Side-chain changes in a minibinder against a Photobacterium lipoprotein

The starting design is a 63-residue minibinder that lays a three-stranded sheet against a helical face of its target, a putative lipoprotein from Photobacterium. Nothing here is measured in a lab: the structures and the effect of each change are all computed.

Target: MKGKRFSLTLLSLFALPTLAATPSFDCTKASSSVEELICSNNELATLDNTLNTVYKQAMANYPSTEKKQQKAMQRGWIKGRNECWKSSDVLSCVADNYRDRILELQITGGLLKAPETITLQCNNEKQPVTVAFYNQTDPSSMVFTIGDDQLIAQQQPTASGIHYSGQNLEYIEHQGKIDITYMAKKLHCLVQ

Starting design: DFRQYVTKLRVKSGRPLDLDDPESEASRQIREFLSNIGLPDDPKEKEAFKIDDNTYDVILFFN

The predicted pose of the binder on its target:
């Protein structure tokens, strides 16, 4: 019996089946390098399908005025995603854009169980300030509300205390003292 | 981050909304908002959505 093991040939011929995900859009019409990447990358195609599902679910929950705004935001989001070709890490840029938009739609579309809101008392701020912590997301997320504005931040690694960051928002809590950077404004807050 | 390509703000305007007049209440609020988030005051498109008599949501596009 020759010890060549027909199994070596069988191992090289049996590629594990991969689930080929296709995105929610027609890949024969992909018109940018980012769209081509989404069509050829299983993780990105899966994220696109997730976003499409979450978008439809959120749209079913929005009031009519918010639906119109969210359609406009989605058009702009697609253009922004397609600018990821400018990034030094295109794959991470696209994936992060999908994850951030999915999270935003889940929160604003009421698809997650809303946690209790926590009222903050902040120096020199007349508008109501609240935070809400979504511990069911990975990473954990936070909604910051000031007046009519809402911003989402995600938990960051920290040596001590609590740190959340997002676009135009940084939240740092240490020993009951809360420091928030909201756009160009710094707030010093305590739980009310 | 896609927010540098599309962003939204809420503006208050007691006068008729005029996004083409740089001295309008809405245009001043947009300019201040963009300054606060580190974006230039050069959006390619603006879409306004009336919320109530004196309040609009404005979506800004930076293609």
């Amino acid at each position: 019996m020759k010890g060549k093991r027909f199994s070596l040939t069988l191992l090289s011929l049996f590629a594990l089946p991969t689930l080929a995900a296709t995105p929610s859009f027609d890949c024969t019409k992909a018109s940018s390098s980012v769209e081509e990447l989404i069509c050829s990358n299983n993780e990105l195609a899966t994220l696109d399908n997730t976003l499409n599902t979450v978008y439809k679910q959120a749209m079913a929950n929005y009031p009519s005025t918010e639906k119109k705004q969210q359609k406009a935001m989605q058009r702009g989001w697609i253009k922004g995603r397609n600018e990821c070709w400018k990034s030094s890490d295109v794959l991470s840029c696209v994936a992060d854009n999908y994850r951030d938009r999915i999270l935003e739609l889940q929160i604003t579309g009421g698809l997650l169980k809303a946690p209790e809101t926590i009222t903050l008392q902040c120096n020199n701020e007349k508008q109501p300030v609240t935070v809400a912590f979504y511990n069911q997301t990975d990473p954990s997320s936070m909604v910051f509300t000031i007046g009519d504005d809402q911003l989402i931040a995600q938990q960051q690694p920290t040596a001590s205390g609590i740190h959340y960051s997002g676009q135009n928002l940084e939240y740092i809590e240490h020993q009951g003292k809360i420091d928030i950077t909201y756009m160009a404004k710094k707030l010093h807050c305590l739980v009310q | 981050d896609f927010r540098q390509y599309v962003t939204k703000l809420r503006v208050k305007s007691g006068r008729p909304l005029d996004l083409d007049d740089p001295e309008s209440e809405a245009s001043r609020q947009i300019r201040e908002f963009l300054s606060n988030i580190g974006l230039p005051d050069d959006p390619k498109e603006k879409e306004a959505f009336k919320i109530d008599d004196n309040t609009y949501d404005v979506i800004l596009f930076f293609n």

On the binder's sheet, V6, F49, I59 and F61 cover target residues K68, Q69, A72, M73 and G76. Binder K8 and D57 hydrogen-bond to target Q69, while binder E47 and K12 form salt bridges with target R75 and D148, respectively. From the binder's helix, F33 and I37 rest on target M183, and its N-terminal loop reaches toward target W77, G80 and Q167.

Each variant is built on the template, the best design so far, and compared with it. Changed residues always belong to the binder.

In the sheet, V6 lies against target M73 and G76, while K44 has no steady partner. Is the V6L/K44Y variant predicted to bind more strongly? Yes, its modelled binding is stronger, and it becomes the template. L6 keeps the same partners, Y44 lies against target K79, and binder D1 gains hydrogen bonds to target S87 and S88. A ring probably suits the long, positive K79 side chain better than another lysine does, but the credit cannot be divided between the changes.

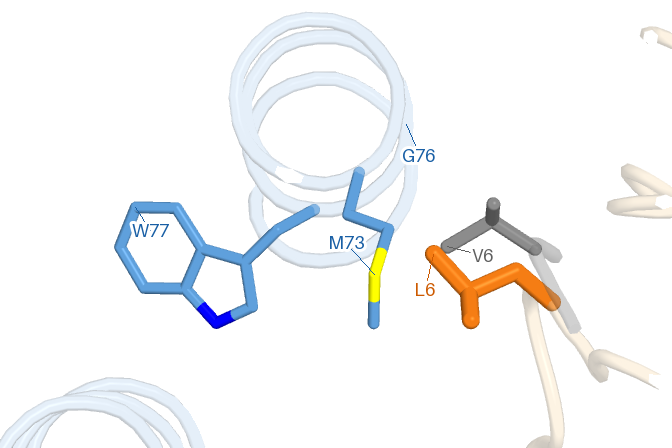
V6L beside target M73, G76 and W77, with the old side chain gray, the new one orange and target residues blue. These views use one predicted model apiece and draw its polar contacts as dashes; the text goes by what most predictions agree on, which may be fewer bonds.

Neither A26 in the helix nor D42 in a loop steadily touches the target. Is A26D/D42E predicted to improve on the template? Yes, it is a computed improvement, and both changes carry forward. The new side chains also lack target partners, and binder D1 loses contacts with target S87 and S88, so the interface does not explain the gain.

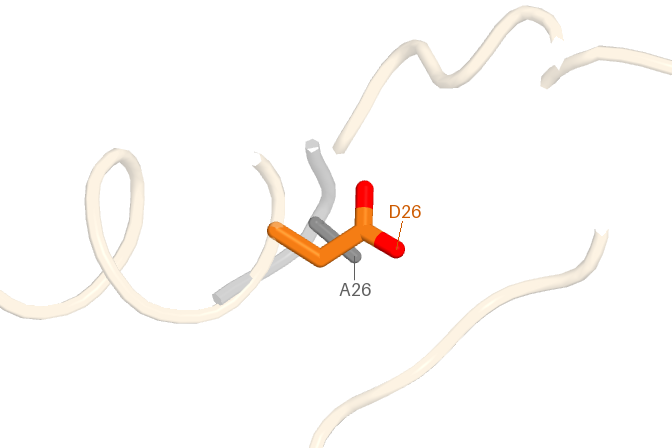
A26D, with no target residue near enough to draw.

F61, on the third strand, covers target A72 and G76. Is F61A expected to be favourable or unfavourable for binding? Strongly unfavourable in the prediction, so F61 stays. The variant cannot be placed on the target with confidence. This change is made alone, so the loss belongs to it: such small target residues probably leave a space that a ring fills and a methyl group cannot.

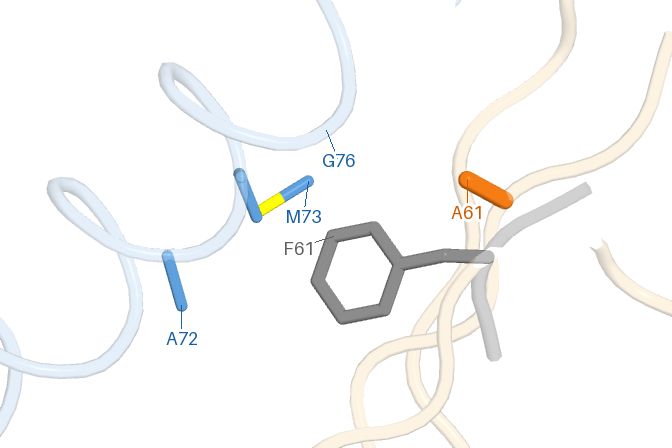
F61A beside target A72, M73 and G76.

I30, in the helix, has no lasting target contact, whereas E47, on the second strand, pairs with target R75. Is I30L/E47D predicted to bind more strongly? No, it is predicted to bind far more weakly and is dropped. D47 only grazes target A72 and R75, the binder shifts, and its K8 loses the hydrogen bond to target Q69. Aspartate keeps the charge but may be too short for the salt bridge, although I30L could also contribute.

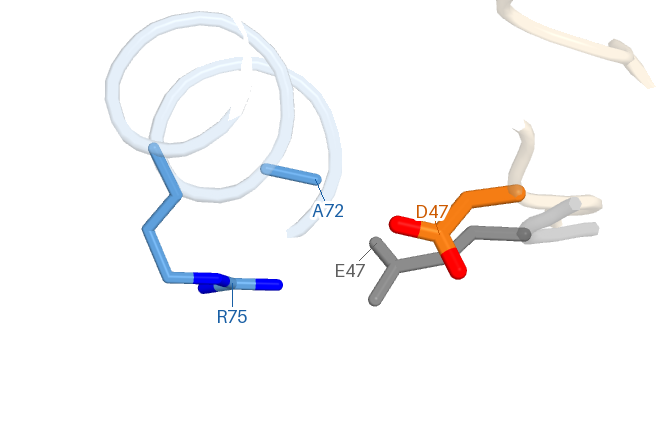
E47D beside target A72 and R75.

I37 sits against target N168 and M183, and Y44 against target K79. Would I37Y/Y44W be predicted to improve on the template? No, it comes out as a large step backward. Y37 hydrogen-bonds to target Q127 and the A184 backbone and meets Y182, M183 and K185, while W44 touches target G76 and K79. Yet the binder moves, parting its F61 from target A72 and its Y5 from target G80. The larger rings may win local contacts at the expense of the overall fit.

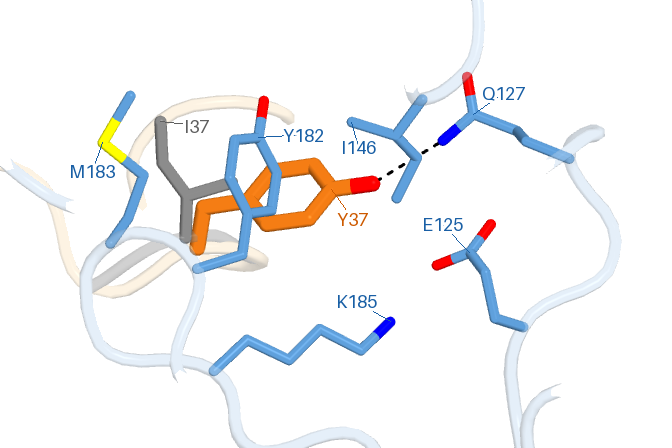
I37Y, with the old binder laid onto the new pose, near target Q127, Y182, M183 and K185.

With Y44 still on target K79, I59 on the third strand rests against target Q69 and M73. State whether Y44Q/I59T is favourable or unfavourable for predicted binding. Very unfavourable, and the template stands. No reliable arrangement of the complex emerges. Both changes trade nonpolar surface for smaller, polar groups, which plausibly loosens the packing, but either could be responsible.

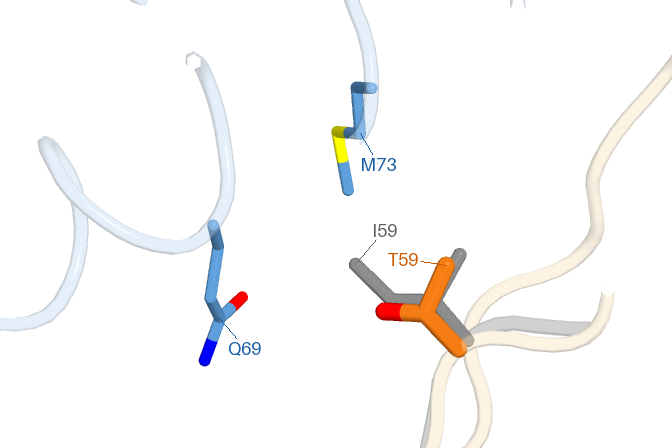
I59T, with the variant laid onto the earlier design's pose, beside target Q69 and M73.

In the template's N-terminal loop, D1 has no steady partner and F2 now leans on target Q167. Is D1N/F2V predicted to bind more strongly? No, it appears comparable and is not adopted. N1 brushes target C93 and D96, while V2 meets target D96 and N97 and makes a backbone hydrogen bond to Q167. Binder R10 also gains a salt bridge with target D148. The loop seems able to exchange one set of contacts for another.

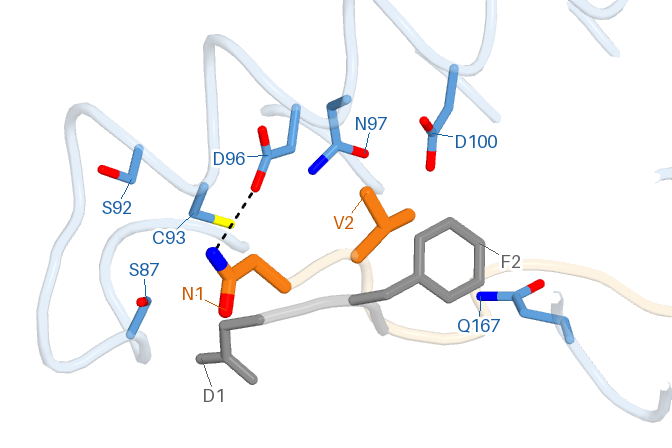
D1N/F2V near target C93, D96, N97 and Q167.

I51, on the second strand, skims target T65 and Q69, while D57, on the third, hydrogen-bonds to that glutamine. Is I51L/D57Y a predicted improvement on the template? No, it is a step backward. L51 hardly reaches target Q69, and Y57 lies against target Q69 and M73, but the hydrogen bonds to Q69 from binder positions 57 and 8 are gone. Added packing may be a poor substitute for polar partners at this amide.

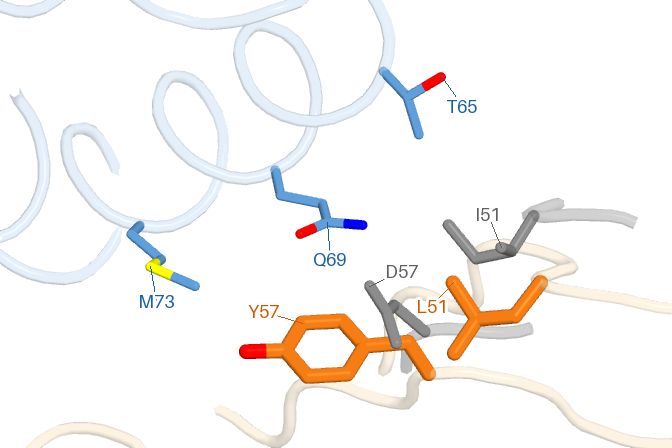
I51L/D57Y beside target T65, Q69 and M73.

Y5, in the N-terminal loop, covers target G76, W77 and G80, and E47 has its salt bridge to target R75. Does the prediction make Y5W/E47L favourable or unfavourable for binding? Unfavourable, by a wide margin. W5 keeps the tyrosine's partners and adds target M73, whereas L47 scarcely meets target A72 and R75. Losing the charge pair is a likely cause, in line with the E47D variant, though the bulkier W5 may share the blame.

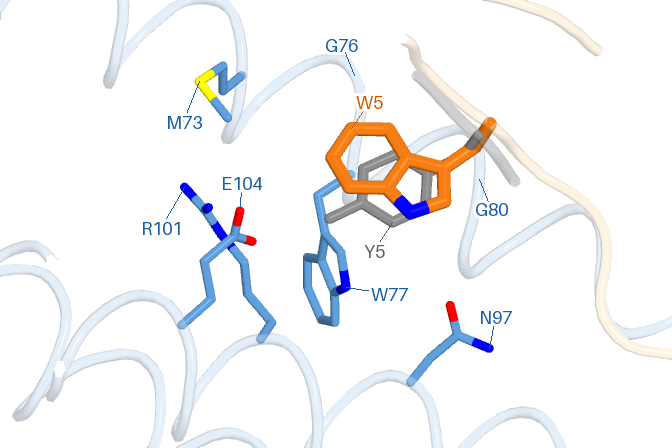
Y5W among target M73, G76, W77 and G80.

R3, in the same loop, only brushes target E83 and Q167, while I37 contacts target N168 and M183. Is R3Y/I37N predicted to bind more strongly? No, its modelled binding is weaker. Y3 rests on target E83 and makes a backbone hydrogen bond to Q167. N37 holds on to target M183 but not N168, and binder F33 comes away from M183. A polar amide may suit this methionine patch less well than isoleucine, though its effect is not isolated.

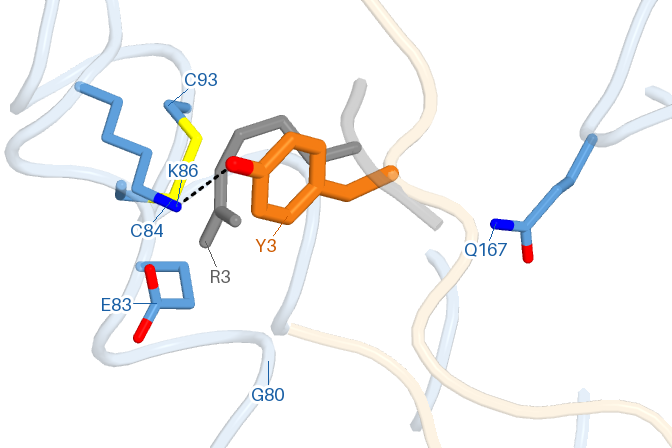
R3Y near target G80, E83, K86 and Q167.

On the second strand, Y44 lies along target K79 and K50 just reaches target T65. Is Y44F/K50G expected to improve on the template? No, the prediction is a large step backward, with no dependable placement of the binder. Phenylalanine lacks the tyrosine hydroxyl, and glycine tends to destabilise strands, so the cause could lie at the interface or in the binder's own fold.

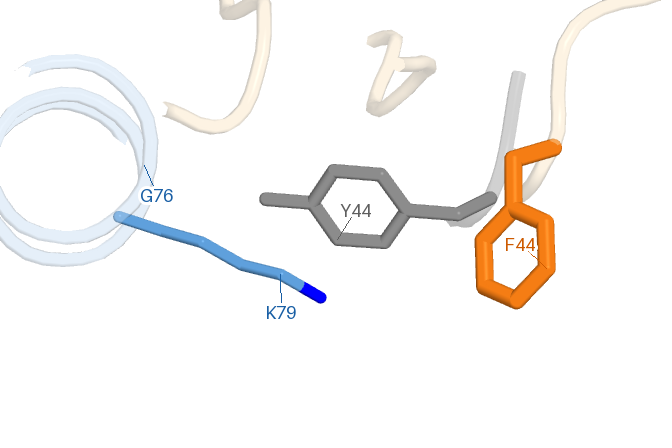
Y44F, with the variant laid onto the earlier design's pose, beside target G76 and K79.

The template still has R3 grazing target E83 and Q167, and I37 on target N168 and M183. State whether R3K/I37V is favourable or unfavourable for predicted binding. Unfavourable, so neither change is kept. K3 has no steady partner, V37 retains both of the isoleucine's, and binder F49 gains target A72. These contacts do not clearly explain the loss, though the smaller valine may fill its site less snugly.

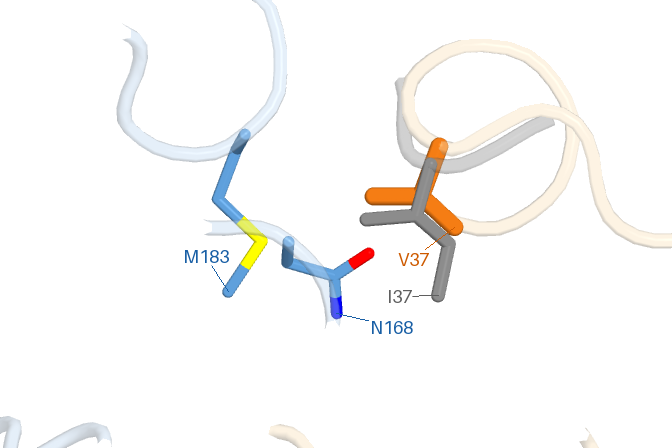
I37V beside target N168 and M183.

Q4, in the N-terminal loop, hydrogen-bonds to target Q167, as D57 does to target Q69. Is Q4M/D57Y predicted to bind more strongly? No, it is predicted to bind much more weakly, and its position on the target is uncertain. Each change replaces a hydrogen-bonding side chain with a greasier one. Both variants carrying D57Y fare badly, which suggests a preference for aspartate without proving it.

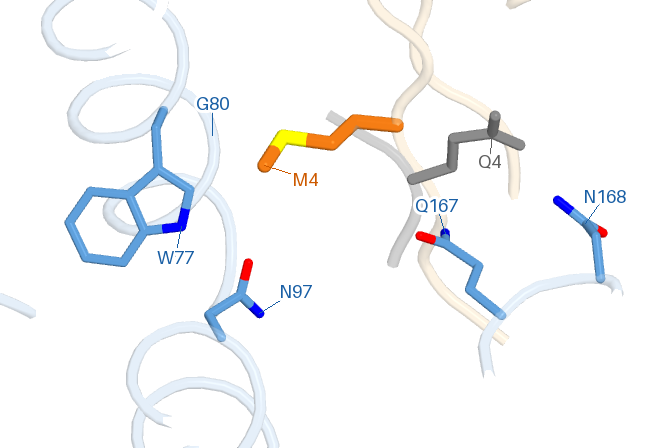
Q4M near target W77, G80, N97, Q167 and N168.

R15 sits in a loop and makes no lasting contact with the target. Is R15S predicted to be an improvement? Yes, it is, and this variant becomes the template. S15 has no steady target partner either, although binder F49 now reaches target A72. The gain belongs to this change, but its mechanism is unclear, since the same F49 contact also appears in variants that fare worse.

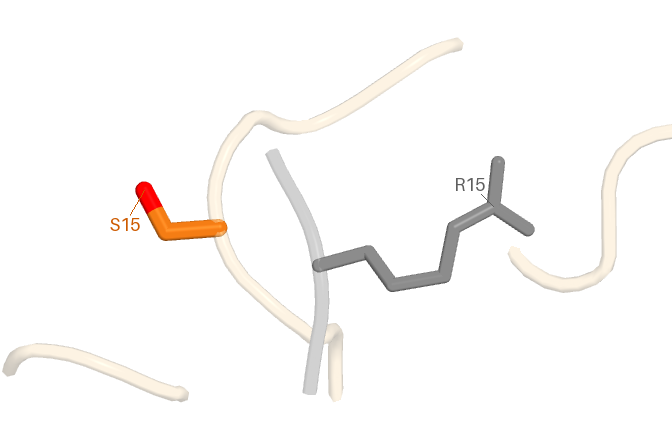
R15S, with no target residue close enough to show.

N36, in the helix, lightly touches target M183 and A184. Is N36H expected to be favourable or unfavourable for binding? Neither; it looks neutral in the prediction, and N36 stays. H36 hydrogen-bonds to the backbone of target M183, while binder I37 loses touch with target N168. The gain and the loss may cancel.

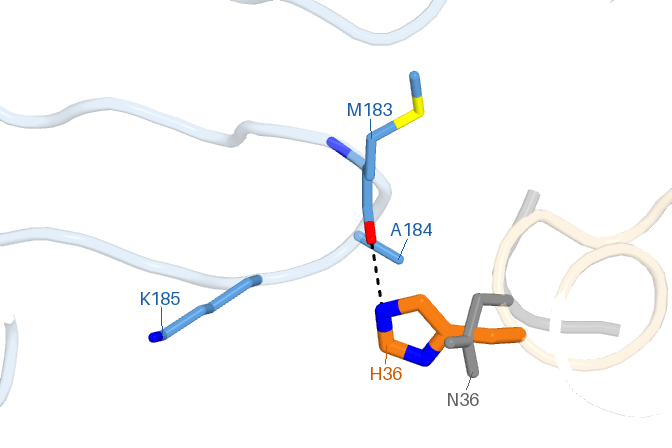
N36H beside target M183, A184 and K185.

On the second strand, E47 pairs with target R75, and F49 spreads over target K68, Q69 and A72. Is E47Q/F49M predicted to bind more strongly? No, its computed binding is far weaker, and no trustworthy bound arrangement is found. Glutamine has glutamate's length without its charge, and methionine lacks a flat ring, so the salt bridge and the neighbouring packing may both suffer.

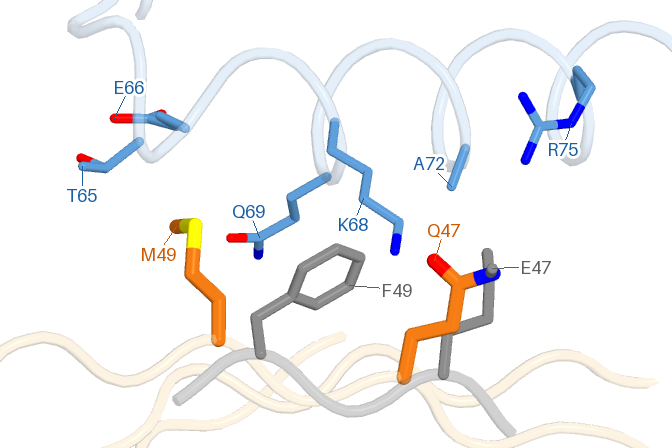
E47Q/F49M near target K68, Q69, A72 and R75.

The best design overall is the R15S template, which carries V6L/R15S/A26D/D42E/K44Y. It is predicted to bind far better than the starting design, and its interface is modelled with confidence.

Final design: DFRQYLTKLRVKSGSPLDLDDPESEDSRQIREFLSNIGLPDEPYEKEAFKIDDNTYDVILFFN

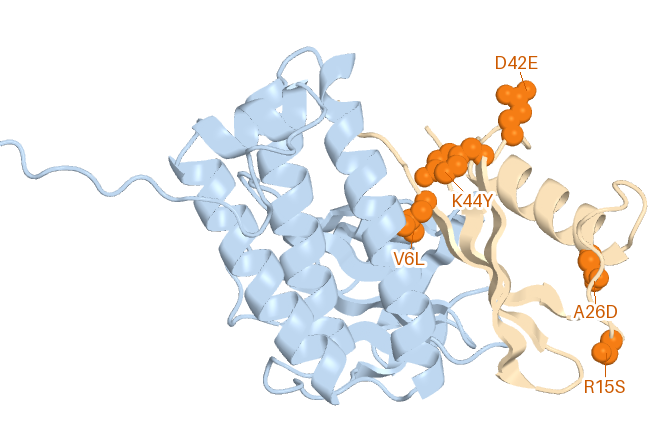
The whole final complex, with the target pale blue, the binder pale orange and side chains that differ from the start as orange spheres.

Against this target, the predictions favour a sheet that presents sizeable nonpolar side chains to the helical face: binder F61 over target A72 and G76, binder F49 over target K68, Q69 and A72, and binder L6 and I59 on target M73. Of these, only F61 is tested alone. Around them, the preferred binder residues are glutamate at 47, with the charge and reach for target R75; tyrosine at 44, along target K79; and hydrogen-bonding K8 and D57 at target Q69. In the binder's helix, F33 and I37 provide nonpolar cover for target M183. These preferences are inferred from paired changes and modelled contacts, so they are less certain.

The predictions disfavour cutting back binder F61, shortening or neutralising E47, putting a ring at 57, and the tested replacements of I37 and Y44. Binder positions 1, 2 and 36 tolerate the changes tried, and positions without steady target contacts can still bring predicted gains. Extra contacts alone are a poor guide, especially when they displace the existing fit.